The target is a P-II family nitrogen regulator from Acholeplasmataceae.

Target sequence: MKKANAQLIVVICNYDYVDDVMEVAKKVGARGGTIVHGRGTMTKETKKFFGITIQPEKGLLMILANQEQQEKIMKAINDEKGLTTEAHAISFCLPVEDYRGLNL

Starting binder: DNIEAALAFAEALLAYTDLLVKEIEKGGDKEKIMSKLVTRYRQLKKYAKKYGISVKSVYNIMIQLAKASGFSEEEIKEFEKLMNQ

Here is the predicted structure of the unmutated complex.
């Protein structure tokens, strides 16, 4: 049974703070993640639905975790780097499909 | 594709949070900000449901935005009431 409770955490924050946010996540058990530099590259559908343009100075992190770790990771990021800090980190999650090599 | 939907959702969240932060920095009216937050939550909830994104995490983002906007505990409770309708 290699699936069921895996979560993909997506974190959005000010670009200069992505490494700091990743370190917060690692402190509470994240094994690592993928960092994507956020640019104003909204799709046509997203622009139409929301009517806005994204500024290019954001960083985006993707972190794979089981459900227990997901809650700890998101709480720690919000508490230490949330919207009241210069990092302006926010996060959401979604379940992920079954896959191999998952070591959460 | 869930990953593509997640990236589009992230871009939309960035845009909404940036707009709200700018409005707060300009000294925006809390009633206007609350109304915008409720409207945005409803839009984001619909998007999240369509693409399998956790509605709970969207709800928590909206609470964080309200707190960062300087809402009191009583204003947060009113906001939660409106979001739960």
């Amino acid at each position: 049974m290699k699936k069921a409770n895996a979560q993909l955490i997506v974190v959005i924050c000010n670009y200069d703070y992505v490494d700091d946010v990743m370190e917060v996540a690692k402190k509470v058990g994240a094994r690592g993640g993928t960092i994507v530099h956020g640019r104003g590259t909204m799709t046509k559908e997203t622009k139409k639905f929301f009517g806005i343009t994204i500024q290019p100075e954001k960083g985006l992190l993707m972190i794979l975790a089981n459900q227990e770790q997901q809650e700890k990771i998101m709480k720690a990021i919000n508490d230490e780097k949330g919207l009241t800090t210069e990092a302006h980190a926010i996060s959401f999650c979604l379940p992920v499909e079954d896959y191999r090599g998952l070591n959460l | 594709d869930n990953i593509e939907a997640a990236l589009a959702f992230a871009e939309a969240l960035l845009a909404y949070t940036d707009l709200l932060v700018k409005e707060i920095e300009k000294g925006g009216d809390k009633e206007k900000i609350m109304s915008k937050l409720v409207t945005r939550y409803r839009q984001l909830k619909k998007y999240a449901k369509k693409y399998g994104i956790s509605v709970k995490s969207v709800y928590n983002i909206m609470i964080q935005l309200a707190k960062a906007s300087g809402f009191s505990e009583e204003e947060i409770k009113e906001f939660e009431k409106l979001m739960n309708q």

All structures and binding outcomes here are computer predictions, not measurements.

The first candidate is Ser54Val, at a binder loop residue that touches target Cys93 and shares a backbone hydrogen bond with it. Introduced into the binder, it gives a predicted affinity that is roughly conserved, so the starting design remains the incumbent. Valine keeps both contacts, probably because a backbone bond asks little of the side chain.

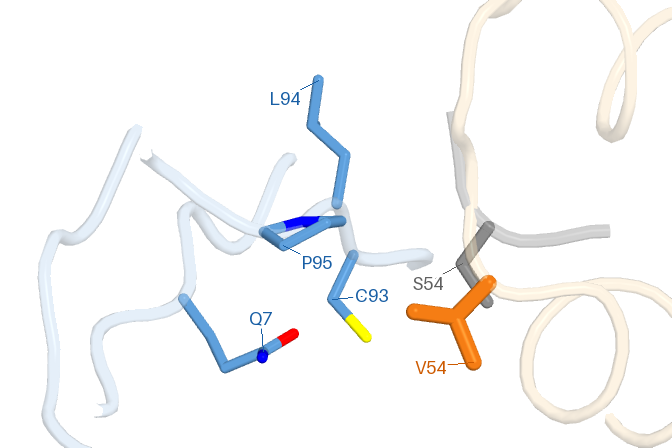
Ser54Val near target Cys93, with the old side chain gray, the new one orange and target residues blue. Dashes in these pictures mark polar contacts in a single prediction; the text goes by what most predictions agree on, which may be fewer bonds.

Ile53Val shortens the neighboring loop residue, which rests against target Phe92. Here's the takeaway: predicted binding improves greatly, making this the incumbent. Valine still meets Phe92, and binder Asp18 gains a hydrogen bond to target Gln55. The smaller side chain may let the binder settle better.

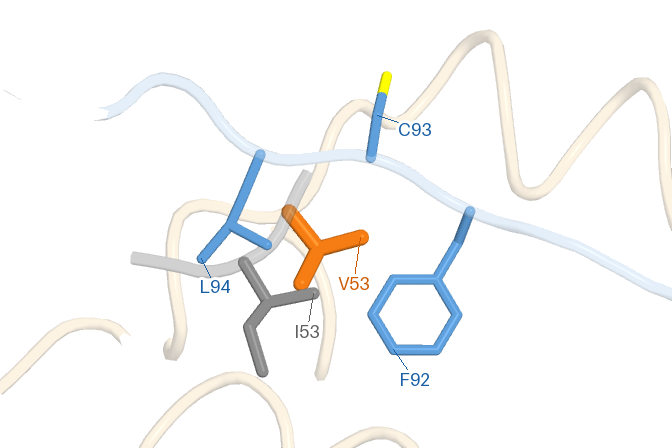
Ile53Val beside target Phe92, Cys93 and Leu94.

Binder Gln64, in helix 3, hydrogen-bonds to target Asn78. In mutant Gln64Glu, predicted target binding is diminished, and glutamine stays. Glutamate keeps that bond, but the one between binder Asp18 and target Gln55 disappears. A charge may suit this spot less than a neutral amide.

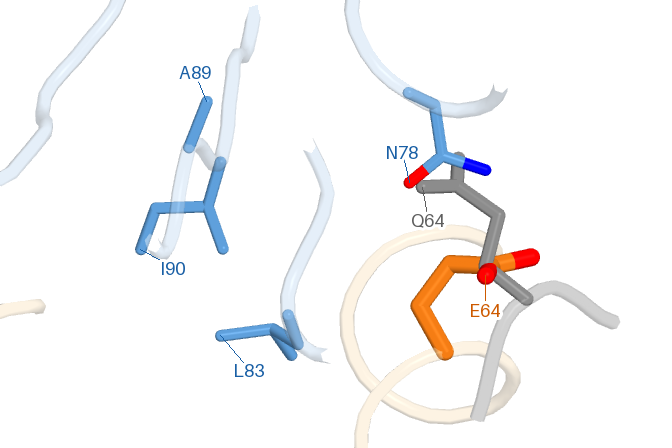
Gln64Glu with target Asn78 and Leu83.

Glu4Gln and Leu7Val alter helix 1, where Glu4 has no stable target contact and Leu7 lies against target Leu60 and Met62. What the pair produces is weaker predicted binding, and it is dropped. Gln4 finds no partner, Val7 only grazes that hydrophobic patch, and binder Asp18 loses its bond to target Gln55. Valine's shorter reach is a plausible cause.

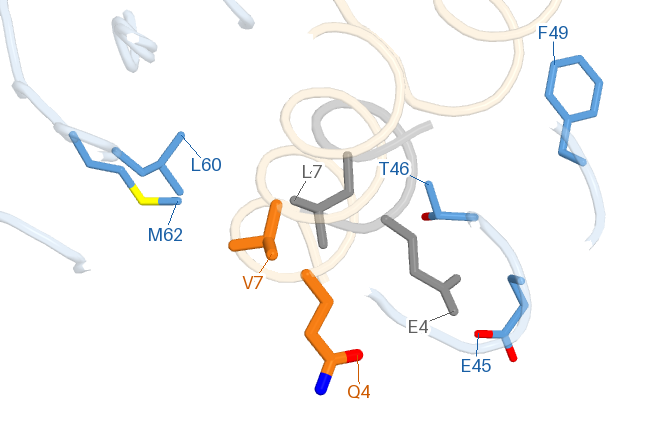
Glu4Gln and Leu7Val with target Phe49, Leu60 and Met62.

Ile61Val trims a helix 3 residue that leans on target Ser91. It gives a computed affinity that is severely compromised, so isoleucine stays. Valine hardly reaches Ser91, and the bond from binder Asp18 to target Gln55 is again absent. One methyl group appears to matter for close packing here.

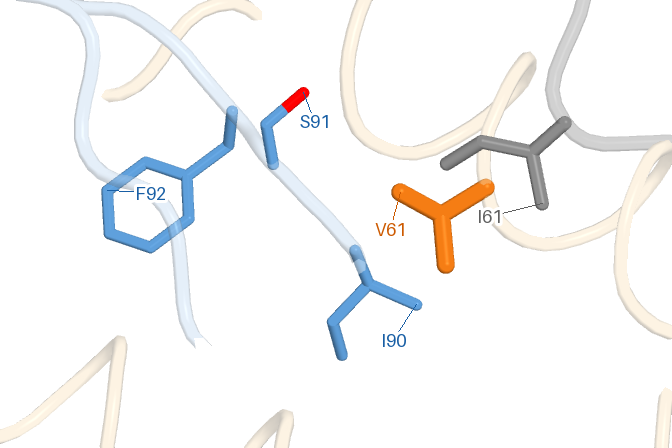
Ile61Val against target Ile90, Ser91 and Phe92.

Asn2Met and Phe9Trp replace helix 1 residues touching target Val96 and Phe92, respectively. The takeaway is that predicted binding deteriorates sharply, and neither is kept. The binder can no longer be placed reliably. Tryptophan might crowd target Phe92, but the two effects cannot be separated.

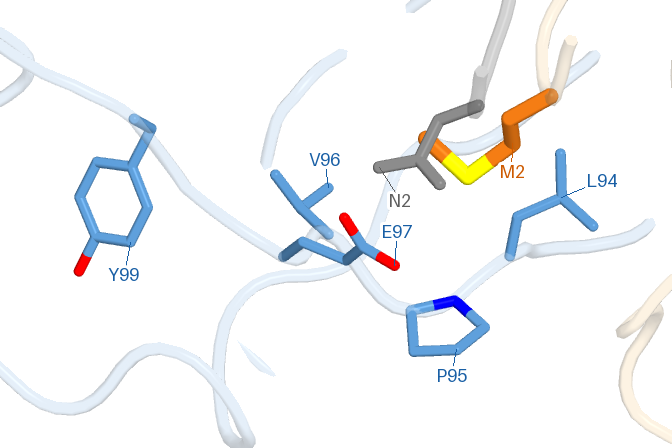
Asn2Met near target Pro95, Val96 and Glu97.

Binder Ala10 touches target Ile12 and Phe92, while binder Ser57 touches Phe92 and hydrogen-bonds to the backbone of target Cys93. In mutant Ala10Gln with Ser57Leu, modelled binding is greatly diminished, and the incumbent stands. No dependable bound arrangement emerges. Both side chains grow, possibly beyond the available room, and leucine lacks serine's bonding hydroxyl.

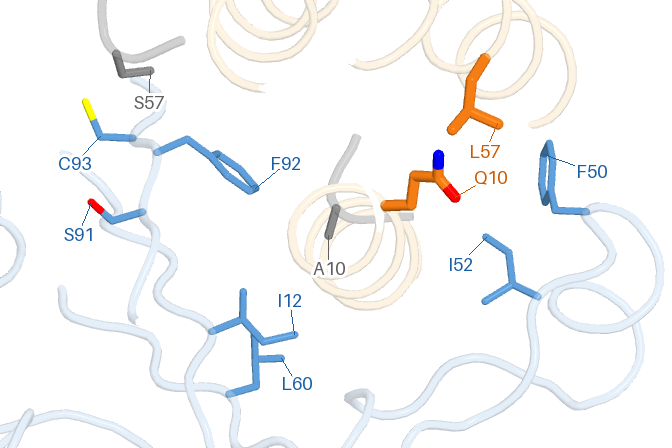
Ala10Gln and Ser57Leu with target Ile12, Phe92 and Cys93.

Leu7Val now comes alone, shortening the binder's contact with target Leu60 and Met62. It produces weaker predicted binding, so leucine stays. Valine merely brushes Met62, which supports the idea that this patch needs leucine's length.

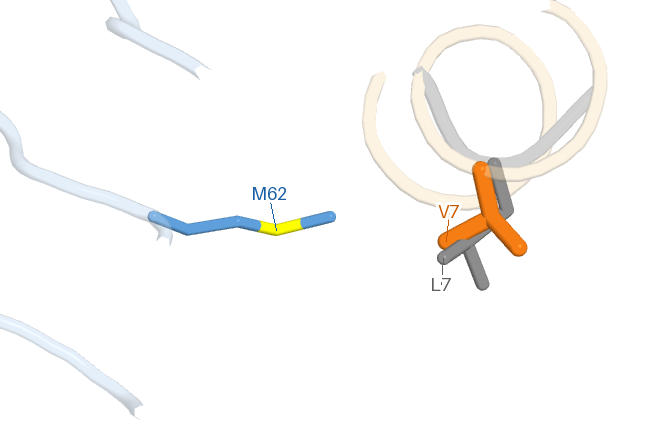
Leu7Val near target Met62, with the old binder superimposed on the new pose.

Ile3Val changes a helix 1 residue touching target Met62, and Ser69Ala a helix 3 residue with no lasting target contact. Together they give a predicted affinity that is improved, and both enter the incumbent. Val3 still meets Met62 and Ala69 remains unengaged, so the contacts do not explain the gain.

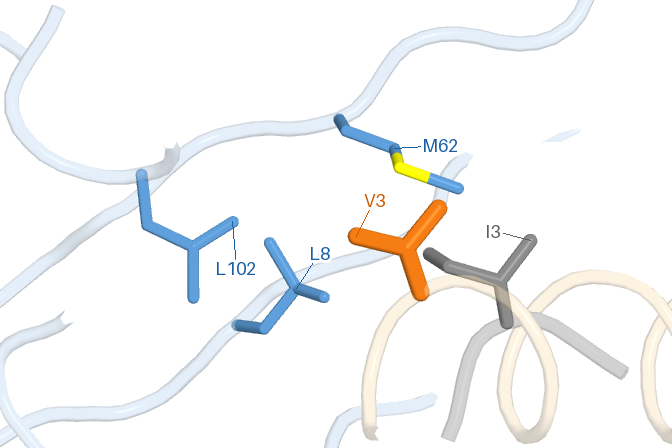
Ile3Val among target Leu8, Met62 and Leu102.

Ala6Val and Glu25Leu both fall in helix 1. Ala6 lightly contacts target Leu8, Val10, Met62, Phe92 and Leu94, and Glu25 hydrogen-bonds to target His88. Here's the takeaway: predicted binding deteriorates steeply, and both are discarded. Val6 presses against Phe92 and Leu94, but binder Val3 and Leu7 lose their packing, and the His88 bond is gone. Valine may prop the helix away from the target, though the missing bond could also contribute.

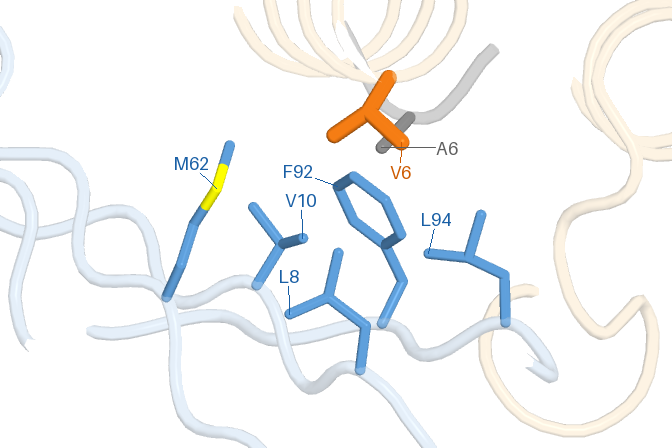
Ala6Val surrounded by target Leu8, Val10, Met62, Phe92 and Leu94.

Binder Leu13 sits against target Ile90 and Phe92, and binder Val53 also meets Phe92. In mutant Leu13Ile with Val53Arg, expected binding is much diminished, and neither advances. The binder's placement becomes uncertain. Altered branching in the helix or a long, charged side chain by the aromatic ring could be responsible.

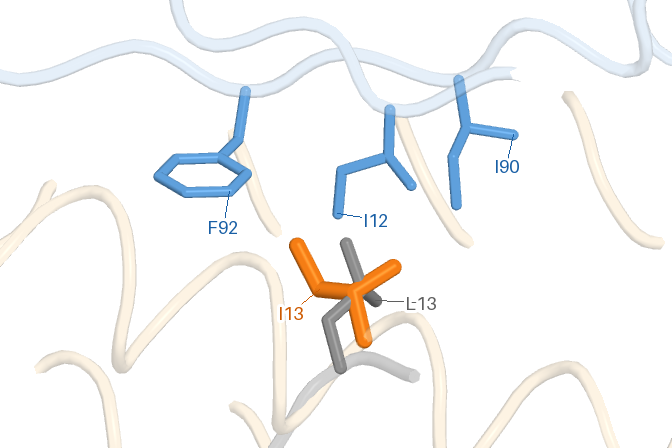
Leu13Ile with target Ile12, Ile90 and Phe92, the variant overlaid on the earlier design's pose.

Val21Glu replaces a helix 1 residue that skims target Leu83 and His88, and Leu65Phe a helix 3 residue resting on Leu83. What they produce is tighter predicted binding, and this candidate becomes the incumbent. Phe65 keeps the Leu83 contact and Glu21 lightly touches target Lys58, Leu83 and His88, although binder Glu25 loses its bond to His88. A broader hydrophobic face or attraction to the lysine might help, but neither is isolated.

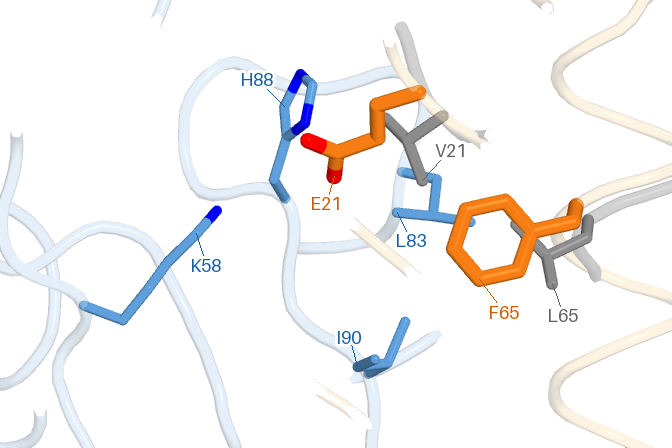
Val21Glu and Leu65Phe with target Lys58, Leu83 and His88.

The next candidate combines Leu14Tyr, at a residue touching target Ile12 and Lys58, with Ser57Ile, at the serine bonded to target Cys93. Introduced into the binder, they leave predicted affinity heavily compromised and are dropped. Tyr14 meets target Gln55 and Lys58 and hydrogen-bonds to target Glu57, but leaves Ile12. Ile57 touches target Phe92 and Cys93, yet neither it nor binder Ser54 bonds to Cys93. Losing those anchors may outweigh the new contacts.

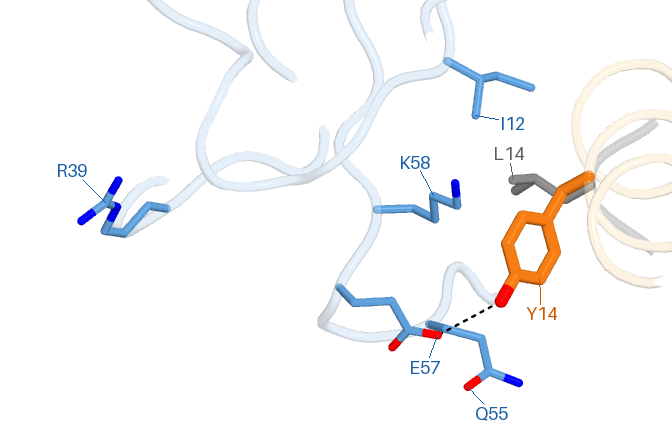
Leu14Tyr with target Ile12, Gln55, Glu57 and Lys58.

Thr17Gln, at a helix 1 contact with target Ile90, is paired with Gln64Glu, at the hydrogen bond to target Asn78. The takeaway: computed binding deteriorates greatly, and the incumbent stands. Gln17 only grazes Ile90 and its surroundings, Glu64 touches Asn78 without bonding, and binder Leu13 leaves target Ile12 as binder Ala10 reaches it. Looser packing and the lost bond may both count.

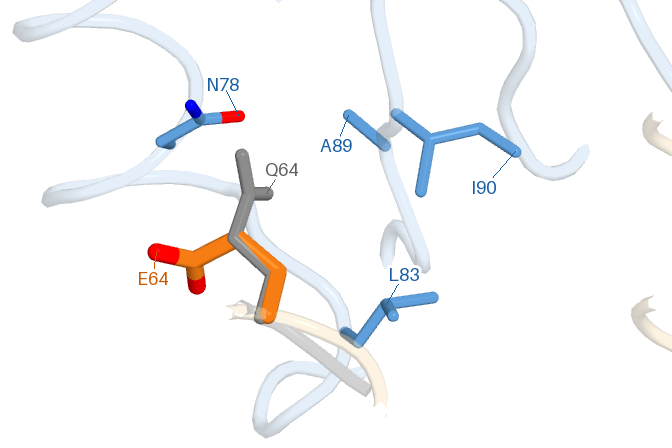
Gln64Glu near target Asn78, Ala89 and Ile90.

Thr17Gln, again at the contact with target Ile90, now accompanies Arg40Tyr, at a helix 2 position with no regular target partner. This mutant's predicted binding is diminished, and it is set aside. Tyr40 stays unengaged, Gln17 just brushes target Leu83 and Ile90, and binder Leu13 again loses target Ile12. That points toward position 17 without proving it.

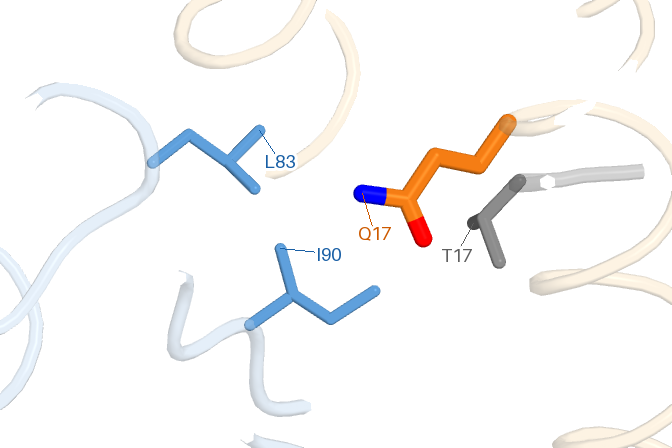
Thr17Gln beside target Leu83 and Ile90.

Glu11Lys reverses a helix 1 charge with no steady partner in the incumbent, while Gln64Glu revisits the bond to target Asn78. The pair produces essentially unaltered predicted binding and is not adopted. Lys11 makes no lasting contact, and Glu64 touches Asn78 without the bond. Lysine may offset the added negative charge, but the contacts do not show why the cost of Gln64Glu vanishes.

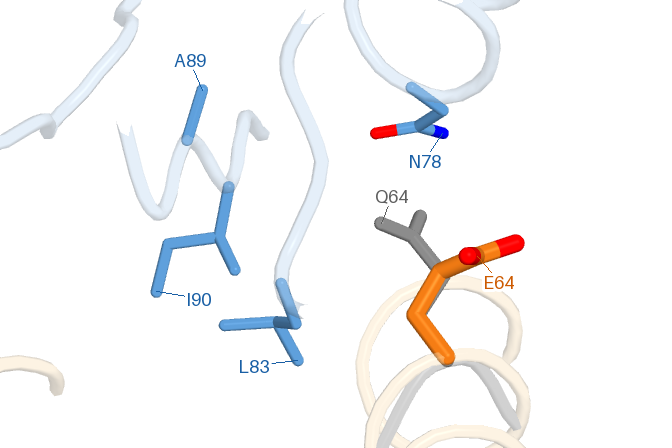
Gln64Glu alongside target Asn78, Leu83 and Ala89.

Ile61Val and Phe65Leu shrink helix 3 residues lying against target Ser91 and Leu83, respectively. They give a predicted affinity that is compromised, and neither is kept. Leu65 holds on to Leu83, but Val61 scarcely reaches Ser91, and binder Val3 and Leu13 lose target Met62 and Ile12, respectively. Given its effect alone, Ile61Val probably contributes.

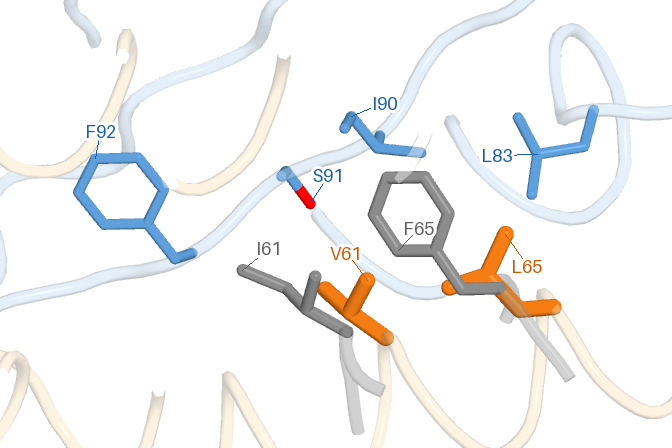
Ile61Val and Phe65Leu with target Leu83, Ser91 and Phe92.

The best design carries Ile3Val, Val21Glu, Ile53Val, Leu65Phe and Ser69Ala, and is predicted to bind far better than the starting binder, with a confidently modelled interface.

Final binder: DNVEAALAFAEALLAYTDLLEKEIEKGGDKEKIMSKLVTRYRQLKKYAKKYGVSVKSVYNIMIQFAKAAGFSEEEIKEFEKLMNQ

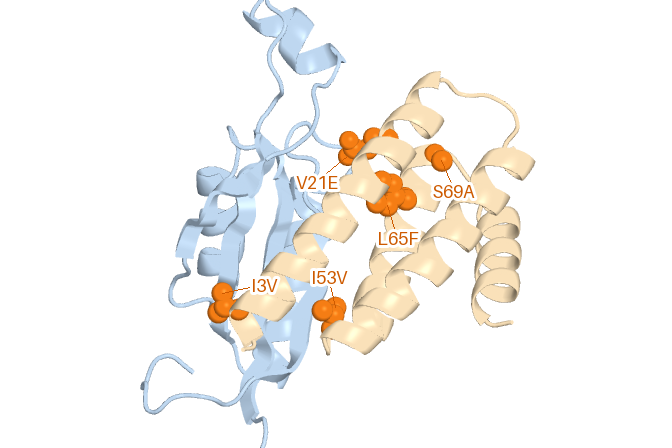
The final complex, with the target pale blue, the binder pale orange and side chains that differ from the start as orange spheres.

The predictions favor a binder that covers the target's hydrophobic strands with closely sized side chains. Binder Phe9, Ala10, Leu13, Val53 and Ser57 surround target Phe92, with valine much preferred to isoleucine at 53. Elsewhere, length is favored: binder Leu7 against target Leu60 and Met62, and binder Ile61 against target Ser91, both outperform valine. Binder Leu14 and compact Thr17 cover target Ile12 and Ile90, respectively, and binder Phe65, favored together with Glu21, joins Ala68 on target Leu83.

The favored polar contacts are hydrogen bonds from the binder's Ser54 backbone and Ser57 hydroxyl to target Cys93 and, less decisively, from neutral Gln64 to target Asn78. The predictions argue against shortening binder positions 7 and 61. From paired substitutions only, they also caution against added bulk at 6, 9, 10, 14, 17 and 57, altered branching at 13, and a long, charged side chain at 53.